# Designing a minibinder for a bacterial GAF domain-containing protein

Target, a bacterial GAF domain-containing protein: MNYQQRLDYLVNAIQKLSMVRDFETLAALVRHAARELTGADGATFVLRDGDQCHYRDEDAIGPLWKGQRFPMSACISGWVMLHREPVAIEDIYADARIPQDAYRSTFVRSLVMVPIRTLDPIGAIGNYWAGRHRSSPEEIYLLRALADSTSVAIENVRMFEDLEPRVLGDGTRVA

Starting minibinder: MRRAFEEALLIRLEVIYDSYRRMLRIIKRRLRRTRSRRERRRLRRLFRRARRAFRRRLRDFLQMAKEFPEFFEDNSD

Modelled complex:
């Protein structure tokens, strides 16, 4: 896709994200959109949980870290959230921030990681290639825009969950 | 390029506003219907949370627009 086609795709993805009311659909949309915008071989959807990074979901040509939790100090998604800026790494084996042992069994050779909600991060979107990949400023902008819109969607889903009444065993509704 | 980029920005901004208005409409409707003081307090907290999220979303959107000014110019010349 050229840049205008990627912008059009991004807008469509953002509009879909604005209507999402459940977390599974949100996560699926985000990881699919990240791969379409970048041509990445894999994408991860990472959520912050206290001092941990929860690799909540993934879509990739091979297994990554879905379901696993790492200290924020021990993963690149944690670094991105703590420093509040994207990371683009053309060769992960040449970057000291990468815990190489966690990557040796994967296809990954390069990555782009962006924070979800840049000014107060609640997660990250990871994008991964089997080969070396040099990211453009335009690509990083598209991913940052997706990530900020994902922040909106996460908050909406959480608020809709808080709006839905729960039914106790005796029929009483609660928040 | 510039026109497509500007159109995408306007749509992104519209989504921020529409998402906020939709949430407020739902919260306001529930507030009119509830007789529970506990539920009313919960809904007011949700209203404040939605307002904070909207203000942050707008601030972040405007900051991103300023950080990449070359994206607002057509460089196809």

All structures and binding effects here are computed rather than measured, and may be mistaken.

## Trial 1

Problem: Does a binder with isoleucine in place of Ala8, histidine in place of Ile11 and tyrosine in place of Arg42 fit the target better?

Solution: No, predicted binding worsens greatly, so the starting sequence remains the working design. Originally, Ala8 and Ile11 in the binder's first helix lie by target Val11, while Arg42 in its second helix hydrogen-bonds to the backbone of target Asp162. The variant cannot be placed reliably, so its contacts cannot identify the cause.

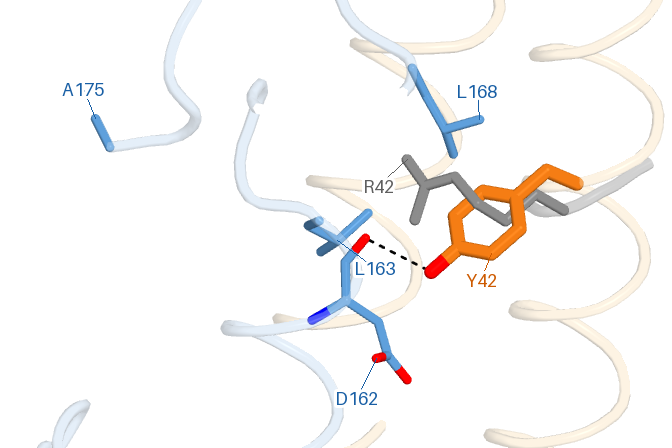
Tyrosine (orange) in place of binder Arg42 (gray), with target Asp162 and Leu163 (blue). In every panel, a dashed line is a polar contact in that particular model; only those that persist from model to model count as bonds in the text.

## Trial 2

Problem: Determine whether a variant with glutamate in place of Arg22, glutamine in place of Phe68 and leucine in place of Phe71 retains, exceeds or falls short of the working design's binding.

Solution: It roughly retains it in the prediction, and is not adopted. Binder position 22 trades a hydrogen bond to the backbone of target Ser18 for a salt bridge with target Arg21. Binder loop positions 68 and 71 lose their packing around target Tyr141. Gain and loss may cancel.

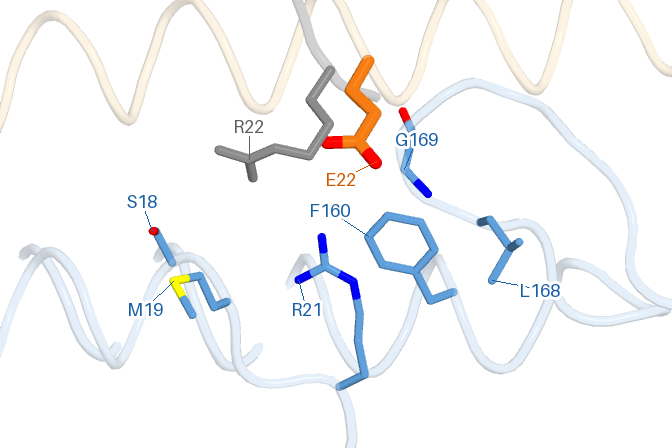
Glutamate in place of binder Arg22, with target Ser18 and Arg21.

## Trial 3

Problem: Should phenylalanine in place of Met64 be avoided?

Solution: No, it boosts predicted binding and joins the working design. From the second helix, both side chains rest against target Tyr141, Arg144 and Ala145. The rigid aromatic ring probably fills this patch better than flexible methionine.

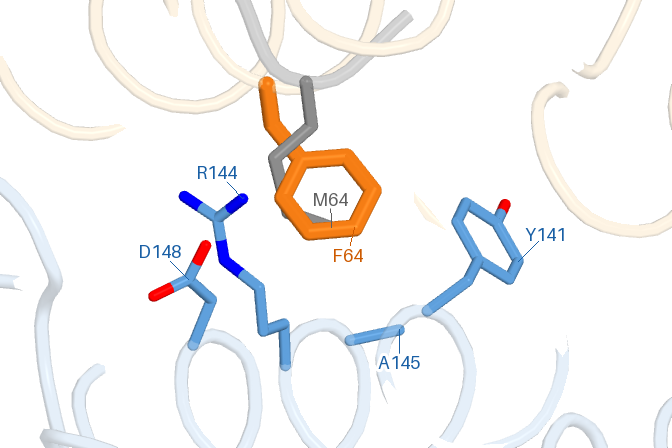
Phenylalanine in place of binder Met64, with target Tyr141, Arg144 and Ala145.

## Trial 4

Problem: True or false: alanine in place of Arg12, with tyrosine in place of Arg42, strengthens binding.

Solution: False; modelled binding gets much weaker, and both are discarded. No dependable complex emerges. Alanine may be too short to cover target Ile14 and Ala145 as binder Arg12 does, but the tyrosine also appears in trial 1, so either mutation could be responsible.

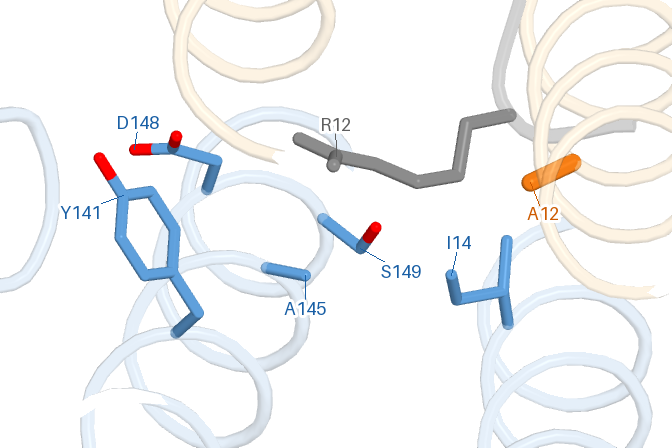
Alanine in place of binder Arg12, with target Ile14 and Ala145.

## Trial 5

Problem: Should I expect serine in place of Ala4, tryptophan in place of Arg12 and methionine in place of Ile27 to boost binding?

Solution: No, expect a decline; the working design stands. Along the first helix, Ser4 gains a hydrogen bond to target Gln4, Met27 settles against target Leu163, and Trp12 reaches target Asp148 as well as Ile14 and Ala145. These gains do not explain the decline, though tryptophan may be too bulky here.

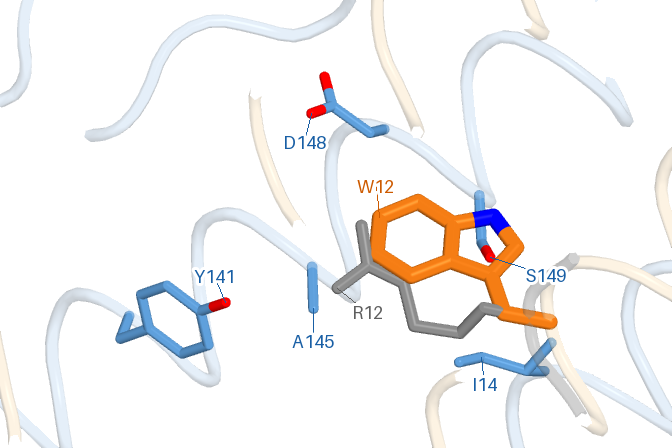
Tryptophan in place of binder Arg12, with target Ile14, Ala145 and Asp148.

## Trial 6

Problem: Does glycine in place of Arg22 improve complementarity with the target?

Solution: No, computed binding is about unchanged, and the mutation is not adopted. Glycine gives up the hydrogen bond to the backbone of target Ser18, while binder Arg12 gains a salt bridge with target Asp148. As in trial 2, that hydrogen bond seems dispensable.

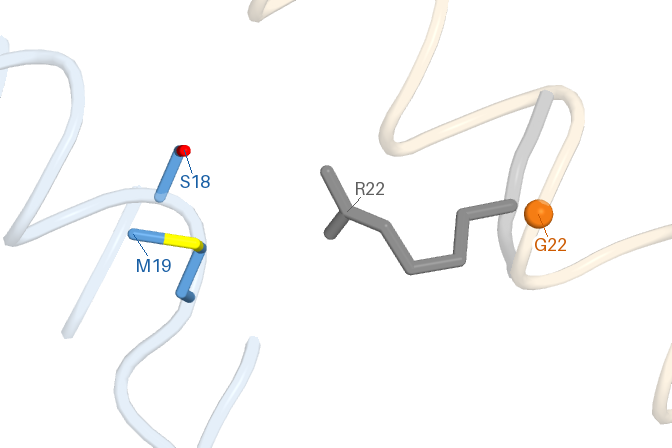
Glycine in place of binder Arg22, with target Ser18 and Met19.

## Trial 7

Problem: Determine whether asparagine in place of Ser19 leaves binding equal to, above or below the working design's.

Solution: Predicted binding falls below it, so serine stays. From the first helix, Ser19 hydrogen-bonds to target Asn156, whereas asparagine only grazes target Ser18, Val152 and Asn156. The longer amide probably cannot match the hydroxyl's geometry.

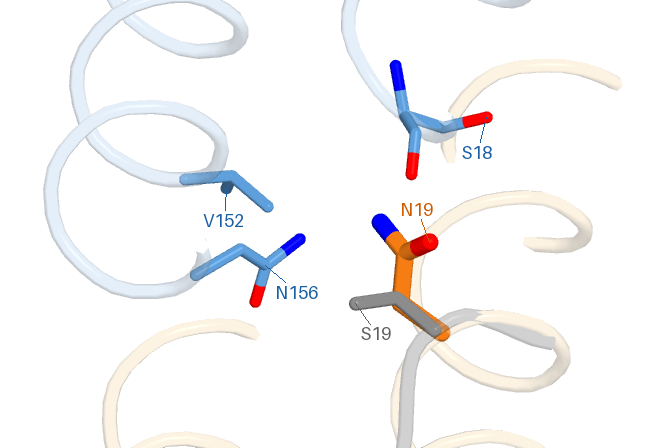
Asparagine in place of binder Ser19, with target Ser18, Val152 and Asn156.

## Trial 8

Problem: Should tryptophan in place of Phe71 be avoided?

Solution: Not necessarily; it is predicted to be roughly neutral, and the working design is unchanged. This loop position shifts from target Glu138 and Tyr141 to target Pro137, apparently exchanging one patch for a comparable one.

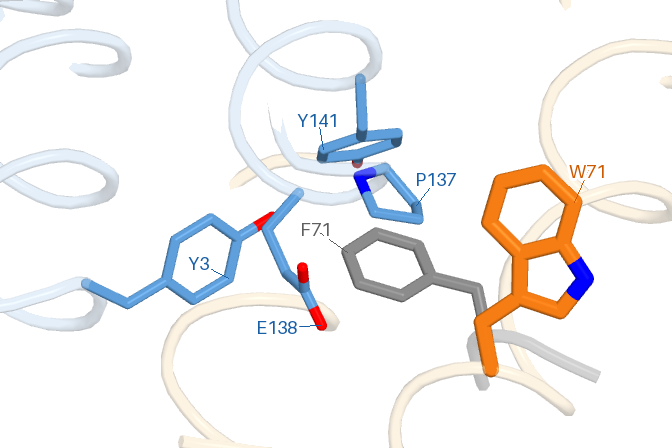
Tryptophan in place of binder Phe71, with target Pro137, Glu138 and Tyr141.

## Trial 9

Problem: True or false: methionine in place of Leu9, phenylalanine in place of Leu46 and tyrosine in place of Arg49 together strengthen binding.

Solution: False; predicted binding weakens, and none is kept. Binder position 9 skims target Tyr141 either way. In the second helix, Phe46 extends its packing from target Leu163 to Met159 and Asp162, but Tyr49 forfeits arginine's salt bridge with target Asp162. That loss may outweigh the added packing.

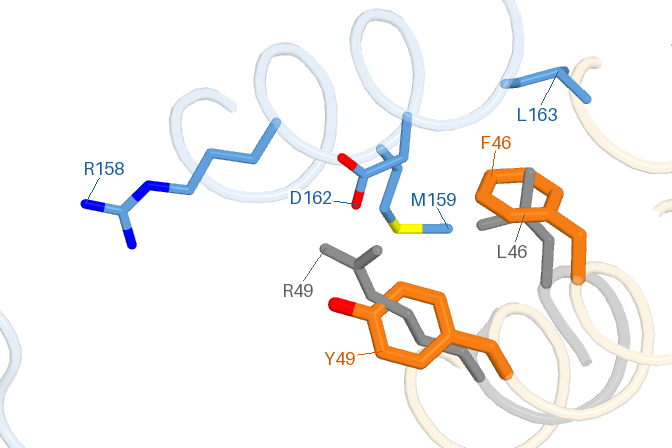
Phenylalanine and tyrosine in place of binder Leu46 and Arg49, with target Met159, Asp162 and Leu163.

## Trial 10

Problem: Should I expect serine in place of Arg12 and glutamine in place of Met23 to boost binding?

Solution: No, expect a steep decline; both are dropped. In the working design, Arg12 covers target Ile14 and Ala145, and Met23 covers target Met159 and Leu163. Serine and glutamine plausibly suit these nonpolar patches poorly, but the variant's placement is too uncertain to check.

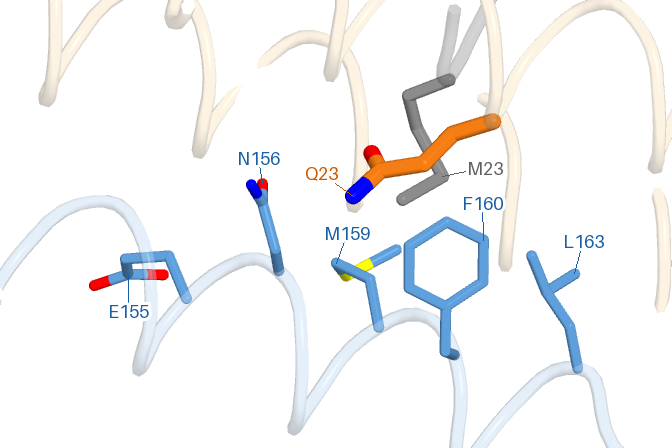
Glutamine in place of binder Met23, with target Met159, Phe160 and Leu163.

## Trial 11

Problem: Do glycine in place of Arg22, phenylalanine in place of Met23 and aspartate in place of Arg57 improve complementarity?

Solution: Yes, modelled binding improves, and all three enter the working design. Binder Phe23 adds target Phe160 to methionine's partners, Met159 and Leu163. Binder Gly22 releases target Ser18, a neutral change in trial 6. In the second helix, Asp57 still meets target Val152 but loses arginine's polar links to target Glu155 and Asn156. Aromatic packing is a plausible source of the gain, though it is not tested alone.

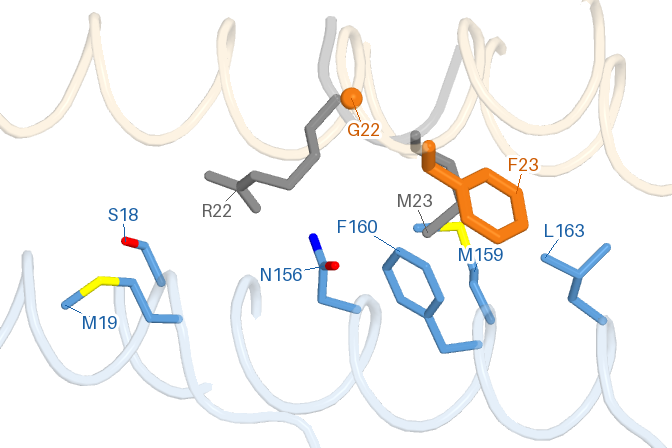
Phenylalanine and glycine in place of binder Met23 and Arg22, with target Ser18, Met159, Phe160 and Leu163.

## Trial 12

Problem: Determine whether a variant with glutamate in place of Asp60, tryptophan in place of Gln63 and lysine in place of Phe64 retains, exceeds or falls short of the working design's binding.

Solution: It falls far short in the prediction and is set aside. Binder positions 60 and 63, previously against target Leu119, now also engage target Thr118, though Glu60 approaches the like-charged target Asp148. Binder Lys64 pairs with that aspartate, but abandons the ring's packing against target Tyr141, Arg144 and Ala145 and brings positive charge near that arginine. Lost packing and repulsion probably dominate.

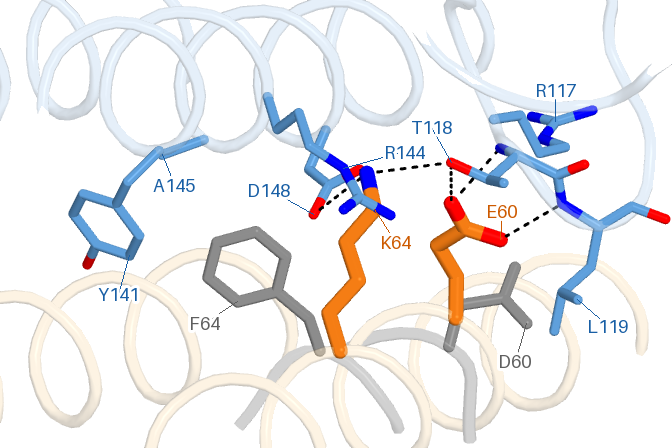
Lysine and glutamate in place of binder Phe64 and Asp60, with target Thr118, Tyr141, Arg144 and Asp148.

## Trial 13

Problem: Should methionine in place of Arg12, with serine in place of Ala65, be avoided?

Solution: No, the pair boosts computed binding and is carried forward. Methionine covers target Ile14 and Ala145 as arginine did, perhaps benefiting from bringing no charge to a nonpolar patch. Binder position 65 has no lasting target contact either way, though it could act indirectly. Elsewhere, binder Arg56 and Asp57 gain salt bridges with target Asp120 and Arg117, respectively.

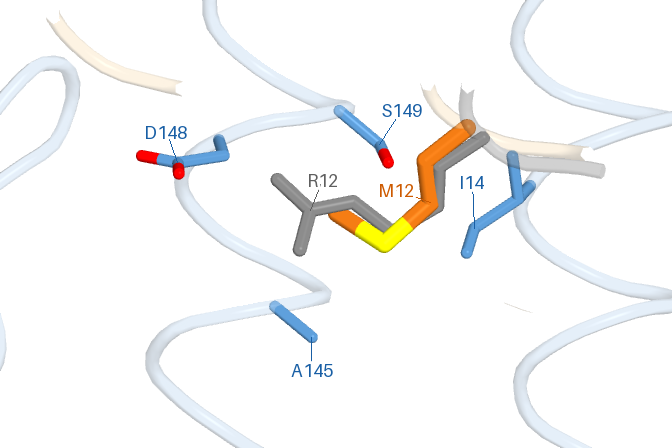
Methionine in place of binder Arg12, with target Ile14 and Ala145.

## Trial 14

Problem: True or false: phenylalanine in place of Leu9, aspartate in place of Ile26 and methionine in place of Ile27 together strengthen binding.

Solution: False; predicted binding gets much weaker, and the working design stands. In the first helix, position 9 loses its faint contact with target Tyr141, and position 27 still only brushes target Leu163. Binder Ile26 lies snugly against target Phe160, which aspartate scarcely reaches. Putting charge beside this hydrophobic surface is the likeliest cause.

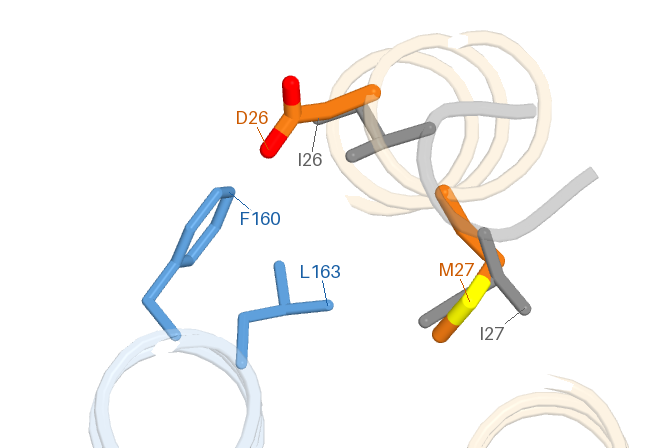
Aspartate and methionine in place of binder Ile26 and Ile27, with target Phe160 and Leu163.

## Trial 15

Problem: Should I expect leucine in place of Ala8, valine in place of Phe68 and tryptophan in place of Phe71 to boost binding?

Solution: Yes, a boost is predicted, and all three are kept. Where binder Ala8 only grazes target Leu7 and Val11, leucine nestles against target Leu10, Val11 and Ala145. In the binder's loop, position 68 loses a light touch on target Tyr141, and position 71 swaps target Pro137 for Tyr3 while keeping Glu138. Since that tryptophan alone is neutral in trial 8, leucine filling a hydrophobic gap is a reasonable but unproven explanation.

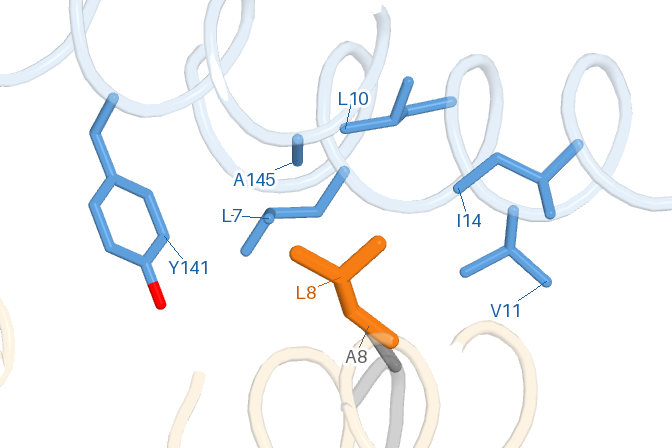
Leucine in place of binder Ala8, with target Leu10, Val11 and Ala145.

## Trial 16

Problem: Do tyrosine in place of Val15, histidine in place of Tyr20 and lysine in place of Leu46 improve complementarity?

Solution: No, modelled binding worsens, and none is adopted. Binder Tyr15 reaches beyond target Ser18 to hydrogen-bond with the backbone of target Leu17 and Ala153. However, binder His20 loses tyrosine's packing against target Glu155 and Met159, and binder Lys46 gives up target Leu163 while forming a salt bridge with target Asp162. The lost nonpolar contact may outweigh the new bonds.

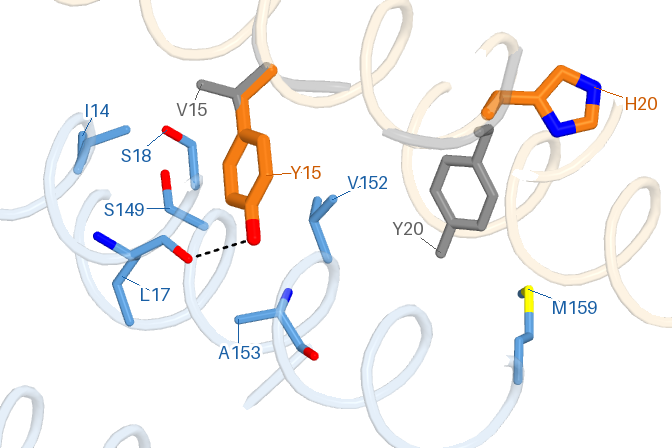
Tyrosine and histidine in place of binder Val15 and Tyr20, with target Leu17, Ser18, Ala153 and Met159.

## What this target wants from a binder

The best design comes from trial 15 and is predicted to bind far better than the start.

Its sequence: MRRAFEELLLIMLEVIYDSYRGFLRIIKRRLRRTRSRRERRRLRRLFRRARRAFRRDLRDFLQFSKEVPEWFEDNSD

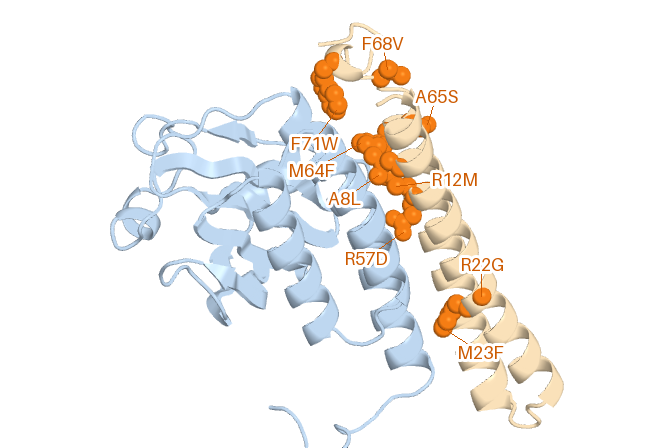
The final complex, with the target pale blue, the binder pale orange and side chains that differ from the start as orange spheres.

The predictions favor nonpolar side chains along the target's helices. Binder Leu8, Ile11 and Met12 cover the patch formed by target Leu10, Val11, Ile14 and Ala145. An aromatic ring at binder position 64 suits target Tyr141, Arg144 and Ala145. Binder Tyr20, Phe23, Ile26 and Leu46 surround target Met159, Phe160 and Leu163. Of the adopted mutations, only phenylalanine at position 64 shows a predicted gain by itself.

Around this packing, the favored design pairs opposite charges: binder Arg49, Arg56, Asp57 and Glu67 meet target Asp162, Asp120, Arg117 and Arg144, respectively. Binder positions 22, 68 and 71 appear tolerant of change.

The predictions disfavor asparagine at binder position 19. With less certainty, because the mutations come in groups, they also disfavor charge at 26 or 64, very small or very bulky residues at 12, glutamine at 23, and tyrosine at 42 or 49. Extra contacts alone do not ensure stronger predicted binding, especially when they cost hydrophobic packing.